Substitutions in a minibinder against a response regulatory domain

The target is a response regulatory domain-containing protein from Alphaproteobacteria. Its binding site spans helices and loops, with alanines and leucines lying among charged and polar residues.

Target sequence: MKAVTGSTAGHRPRVLIVENDAGVRRSMQLLLQARGFDVRAYPGGQPLLADVALRRPDCLVADYRLDDQTGIAVLKAMRALEWDGPAILVSAYASAELERDARDAGFAAVFEKPLREYALVDAVARLTRRPGIG

Starting sequence of the 92-residue helical binder: SKELADDYGTVLKVLANNPEAFKADPRSRKKIAKALKRFGEMLESGAEVDEKAVERFLRILNNPDVKKFYKEEGIDVEKDIKKGEKALKRLQ

Predicted complex (target, then binder):
């Protein structure tokens, strides 16, 4: 079978989520899966980074506060592992300072919790859309 | 910098604990090789690093699967091992 796996028309973007709160994590996973994304969700950065080492994702959705690090630190570790994909930060608090720090770290967007469902989905879809599909 | 060295230290810990990554697809293994090479360059430049990160670096490079994909990429694994050994000696 050729062409279909080399075509962007059949591609399911792979999205990794890191979020400590189990309820929020499950809600984000189900929301994105319902929109056709290939989603894996983790409670912490270490298991997420192990997944990244095995198979590269198309997008990261990271909570800012995790138990022993920030979502910013997770992205920096992913960059050190030579991952160059888009990342979205999610936070219980959004501030001009956080938005600046996230932008400086390379996040494409910052969303404040509680999440508006279609805002997150639309951002992931936009950031994972391959050029040339339109 | 110490911040950058910490980022690589995190990566080294993950890789040392997850050796199945060394058998990942070629694109992923190439990225791993780049990360390891960059850490070796940091050691050569004298960056401040944690001793355990260097120990993990050496353990990773001595894994046969890692040596195999270094060879496939045309990278001299022994050069990076020597950088790690020298750095470890300085730290001890």
């Amino acid at each position: 079978m050729k062409a279909v796996t080399g075509s962007t028309a059949g591609h399911r973007p792979r999205v990794l989520i890191v979020e400590n709160d189990a309820g929020v994590r499950r809600s984000m996973q189900l929301l994105l899966q319902a929109r056709g994304f290939d989603v894996r969700a983790y409670p912490g950065g270490q298991p997420l980074l192990a997944d990244v080492a095995l198979r590269r994702p198309d997008c990261l959705v990271a909570d800012y506060r995790l138990d022993d690090q920030t979502g910013i630190a997770v992205l920096k570790a992913m960059r050190a592992l030579e991952w160059d994909g888009p990342a979205i930060l999610v936070s219980a608090y959004a501030s001009a300072e956080l938005e600046r720090d996230a932008r400086d770290a390379g996040f494409a967007a910052v969303f404040e919790k509680p999440l508006r469902e279609y805002a997150l989905v639309d951002a992931v879809a936009r950031l994972t859309r391959r050029p040339g599909i339109g | 910098s110490k911040e950058l060295a910490d980022d690589y230290g995190t990566v080294l810990k993950v890789l040392a604990n997850n050796p199945e990554a060394f058998k990942a697809d070629p694109r992923s293994r190439k990225k791993i090789a780049k990360a390891l090479k960059r850490f070796g360059e940091m050691l050569e430049s004298g960056a401040e690093v944690d001793e355990k990160a260097v120990e993990r670096f050496l353990r990773i490079l001595n894994n046969p699967d890692v040596k195999k994909f270094y060879k496939e990429e045309g990278i001299d694994v022994e050069k990076d091992i020597k950088k790690g050994e020298k750095a470890l000696k300085r730290l001890q």

All structures and binding effects here come from computation, not from measurement. Each mutant is made from and compared with the template, the best design so far, which is initially the starting sequence.

The first mutant carries V to I at position 77, in binder helix 6, where the valine has no stable contact with the target. The predicted verdict is an impaired binder. Isoleucine makes no stable contact either, so the interface does not explain the difference.

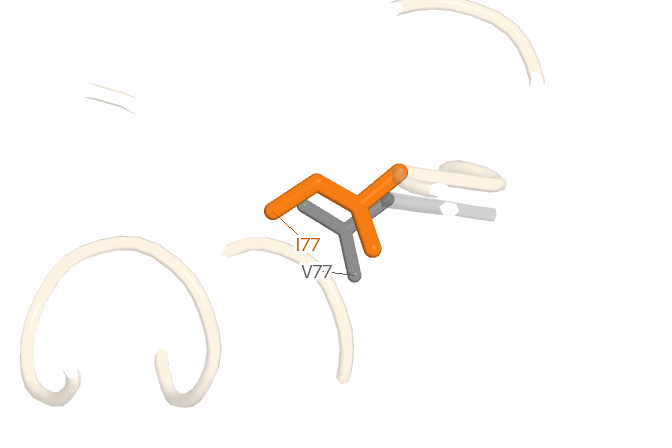
V to I at position 77, with the old side chain gray and the new one orange; target residues, blue in other close-ups, are too distant to appear. In every panel, a dashed line is a polar contact in that particular model; only those that persist from model to model count as bonds in the text.

Y to M at position 8 replaces a helix 1 tyrosine that rests on target A80. The takeaway is that modelled binding deteriorates sharply. The mutant cannot be placed reliably on the target, perhaps because a flexible methionine cannot cover the alanine as a broad ring does.

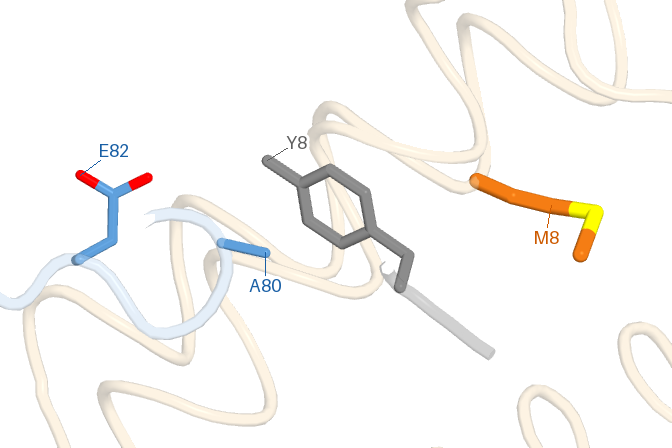
Y to M at position 8, overlaid on the template's pose, with target A80 and E82.

V to A at position 14 shortens a helix 1 side chain that lies against target L49 and A50. In silico, this should greatly lower affinity. No dependable binding mode emerges, suggesting that this nonpolar patch needs the valine's two methyl groups.

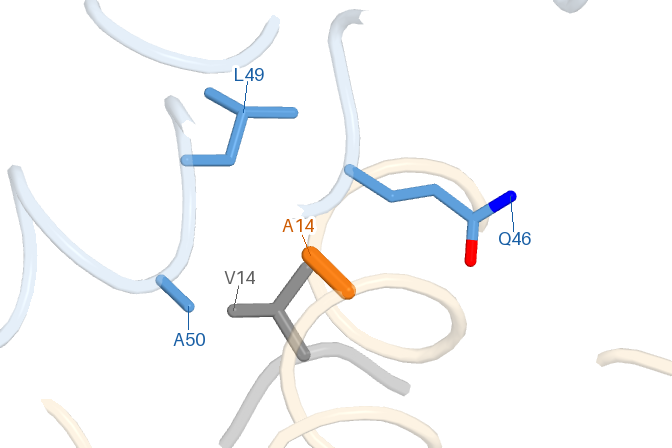
V to A at position 14, with target Q46, L49 and A50.

K to Q at position 13 removes a charge from helix 1, where the lysine only grazes target Q46. Predicted binding is far weaker than the template's. The complex becomes uncertain, which so slight a contact does not readily explain.

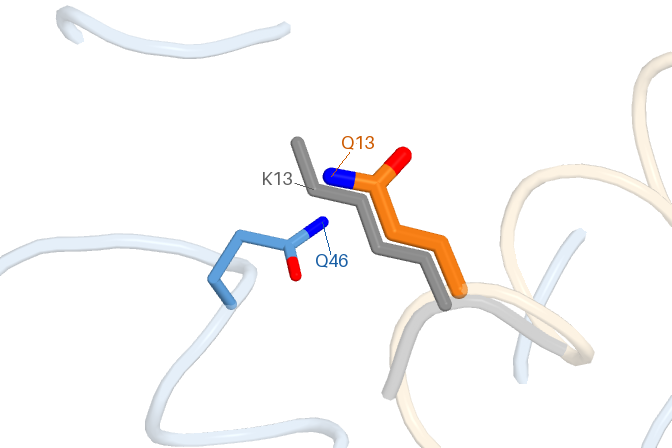
K to Q at position 13, with target Q46.

I to Y at position 32 alters a helix 3 residue in marginal contact with target A53. The computed verdict is a large loss. No convincing arrangement is found, possibly because the larger, more polar ring does not fit where isoleucine does.

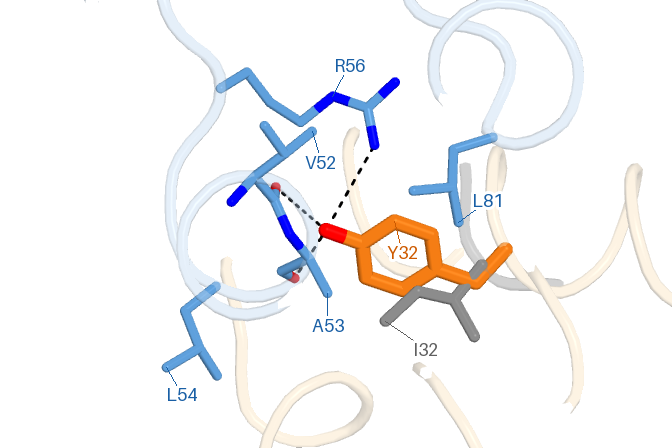
I to Y at position 32, with target V52, A53, L54, R56 and L81.

The next mutant pairs V to F at position 11 with K to N at position 34. In helix 1, V11 nestles among target A77, A80 and L81, while K34 in helix 3 lies against target E82. The prediction is a severely impaired binder. Its position on the target is unresolved. Phenylalanine may overfill the nonpolar patch, or asparagine may be too short for the glutamate, but the effects cannot be separated.

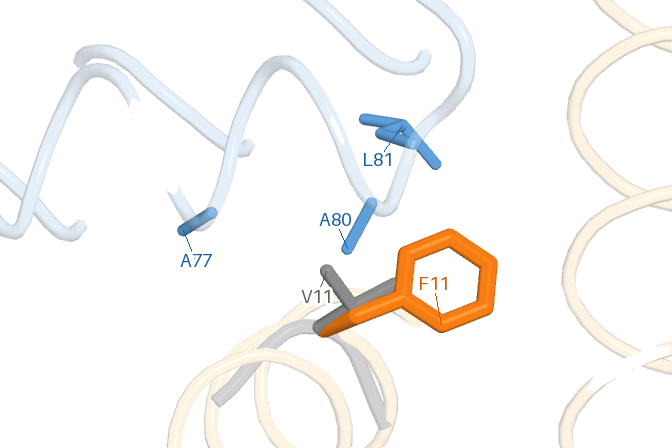
V to F at position 11, overlaid on the template's pose, with target A77, A80 and L81.

L to F at position 15 comes with K to R at position 31. In helix 1, L15 brushes target A53, and in helix 3, K31 leans on target R56 and E82. Modelled binding deteriorates greatly. No reliable complex forms. Both side chains grow, so crowding is plausible, though neither can be singled out.

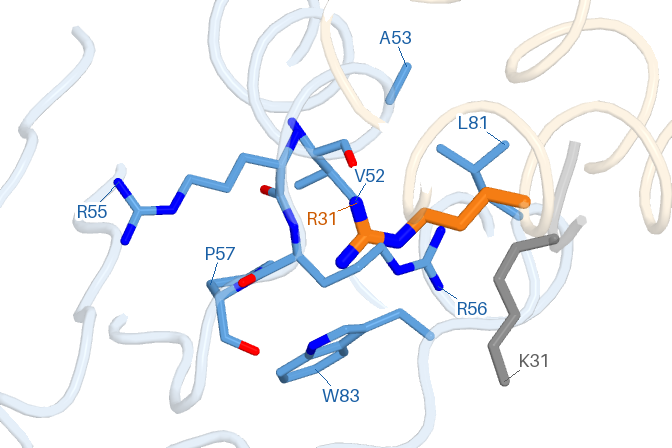
K to R at position 31, overlaid on the template's pose, with target V52, A53, R55, R56, P57, L81 and W83.

A to F at position 21 enlarges a helix 2 residue that sits against target A53. In silico, affinity should fall steeply. The binder has no clear placement, probably because a close alanine-to-alanine contact leaves no room for a ring.

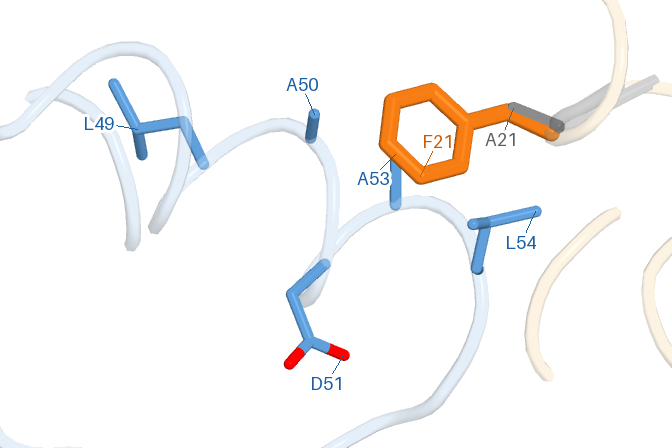
A to F at position 21, overlaid on the template's pose, with target L49, A50, D51, A53 and L54.

E to D at position 3 accompanies S to P at position 28. E3 in helix 1 has no lasting target contact, whereas S28 in helix 3 hydrogen-bonds to the backbone of target L54. Expected binding is much weaker than the template's, and the binding mode is undefined. Proline cannot donate that hydrogen bond and may distort the helix, although its effect is not isolated here.

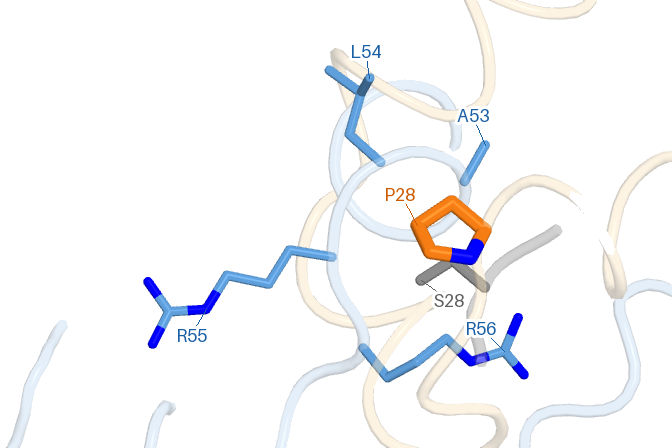
S to P at position 28, overlaid on the template's pose, with target A53, L54, R55 and R56.

K to A at position 31 trims the lysine that contacts target R56 and E82. The computed verdict is a gain, and this mutant becomes the template. Alanine keeps only the E82 contact. Elsewhere, binder K13 settles against target Q46, and binder V11 loses target A80. Removing a long, positive side chain beside R56 may relieve repulsion or crowding, consistent with the poor result of the double mutant with arginine here.

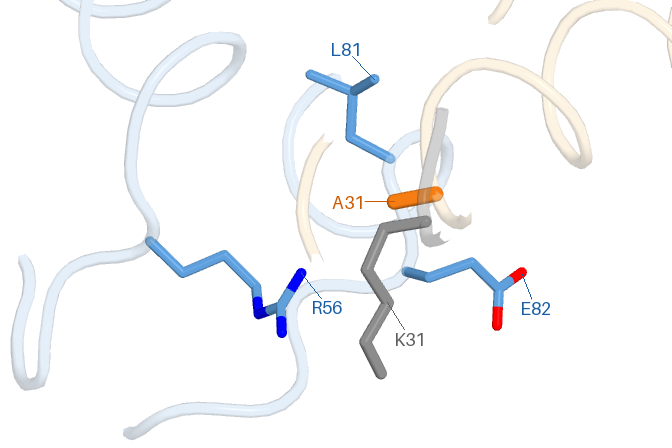
K to A at position 31, with target R56, L81 and E82.

A to L at position 24 changes a binder loop residue that rests on target L54. The predicted verdict is a heavily impaired binder. No trustworthy docking results, which suggests that the loop approaches L54 too closely to accommodate a leucine.

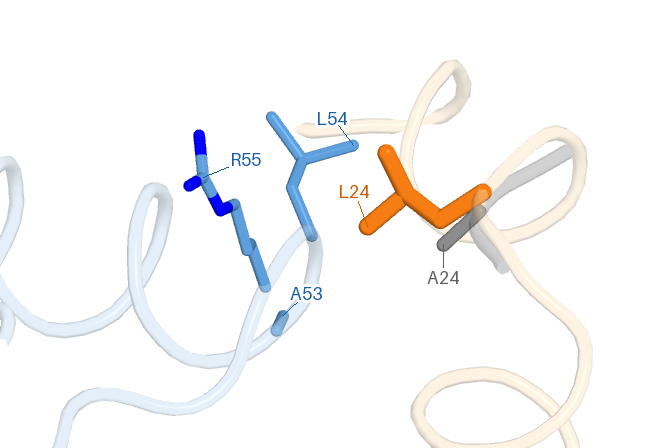
A to L at position 24, overlaid on the template's pose, with target A53, L54 and R55.

A to F at position 21 is now combined with D to Y at position 25. In this template, A21 lightly touches target A53 and L54, and loop residue D25 skims target L54 and R55. Modelled binding deteriorates markedly, leaving no well-defined complex. Phenylalanine alone has the same effect on the earlier template, so it may suffice here, and tyrosine does not rescue it.

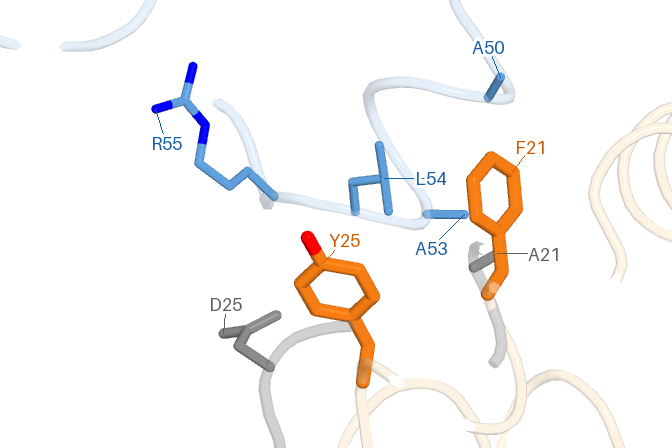
D to Y at position 25 and A to F at position 21, with target A50, A53, L54 and R55.

R to K at position 38, in helix 3, is paired with F to M at position 69, in helix 5. Neither old residue holds a steady target contact in the template, although R38 forms a salt bridge with target E82 in the starting design. In silico, the pair should raise affinity, and both substitutions are carried forward. K38 forms a salt bridge with E82, M69 has no stable target contact, and binder K13 loses target Q46. The bridge is a plausible cause, but an effect of methionine on the binder's fold cannot be excluded.

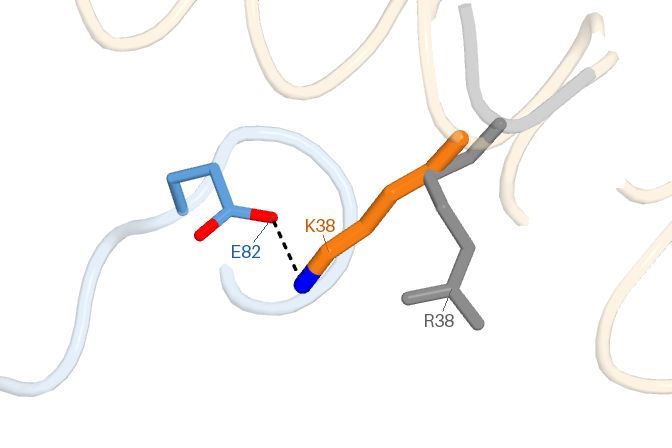
R to K at position 38, with target E82.

D to A at position 7 replaces a helix 1 aspartate that lies against target K76. Predicted binding is stronger than the template's, so the substitution is kept. Alanine retains that contact, while binder N18 loses target A50. The contact seems not to need a negative charge, and alanine probably supports the helix better and is easier to bury.

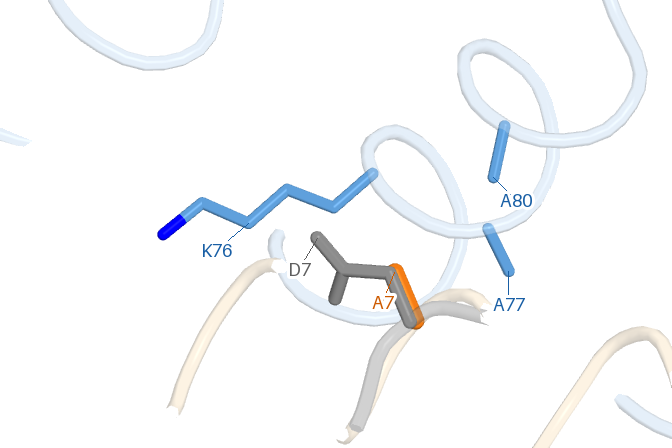
D to A at position 7, with target K76, A77 and A80.

K to R at position 34 and A to Q at position 35 alter neighbours in helix 3. K34 lies along target E82 and forms a salt bridge with it, and A35 contacts target L81. The computed verdict is a large loss. R34 keeps the bridge, and Q35 trades L81 for target A80 and E82, hydrogen-bonding to the latter. However, binder Y8 and V11 lose their packing against A80, as does K38 against E82. Glutamine may wedge helix 1 away from the target, though arginine could also contribute.

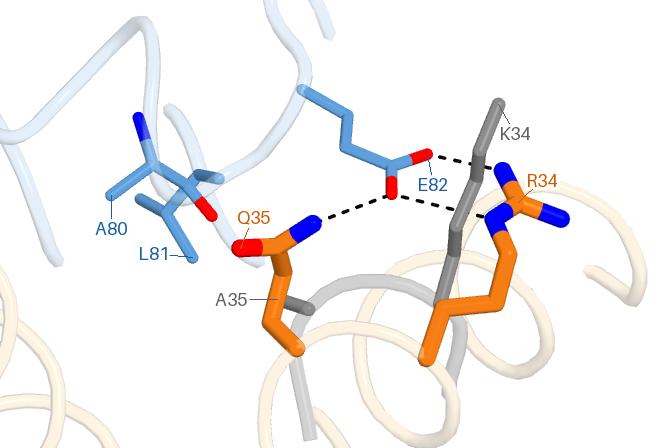
A to Q at position 35 and K to R at position 34, with target A80, L81 and E82.

A to G at position 7 removes the methyl group resting on target K76. The prediction is an impaired binder, and alanine stays. Glycine only brushes target K76, A77 and A80. Alanine probably outperforms both glycine and aspartate by combining a small nonpolar contact with a strong preference for helices.

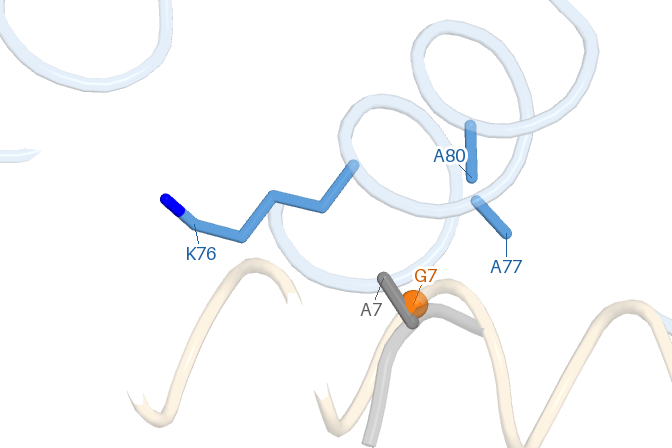
A to G at position 7, with target K76, A77 and A80.

The best design carries D to A at position 7, K to A at position 31, R to K at position 38 and F to M at position 69. It is predicted to bind far better than the starting design, with a confidently modelled interface.

Final sequence: SKELADAYGTVLKVLANNPEAFKADPRSRKAIAKALKKFGEMLESGAEVDEKAVERFLRILNNPDVKKMYKEEGIDVEKDIKKGEKALKRLQ

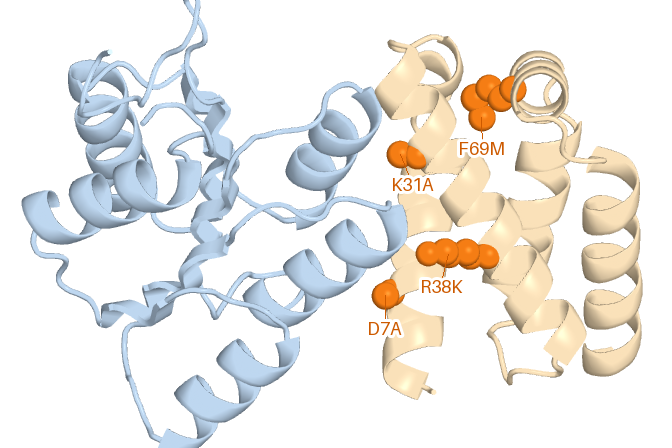
The final complex, with the target pale blue, the binder pale orange and side chains that differ from the start as orange spheres.

The predictions favor a binder that covers the target's alanines and leucines with closely fitted side chains. Helix 1 supplies an aromatic Y8 over target A80, T10 against A77, a compact V11 among A77, A80 and L81, and V14 on L49 and A50. Alanine is favored at binder positions 7, 21, 24 and 31, and probably 35. Polar contacts complete the modelled interface: binder S28 hydrogen-bonds to the backbone of target L54, binder E3 pairs with target K76, and binder K34 and K38 both pair with target E82. The predictions argue against bulky residues at the close approaches to target A53 and L54, a long positive side chain beside target R56, and paring down binder positions 7 and 14 to glycine and alanine respectively. They also favor keeping binder K13, I32 and V77, although these make little or no contact with the target.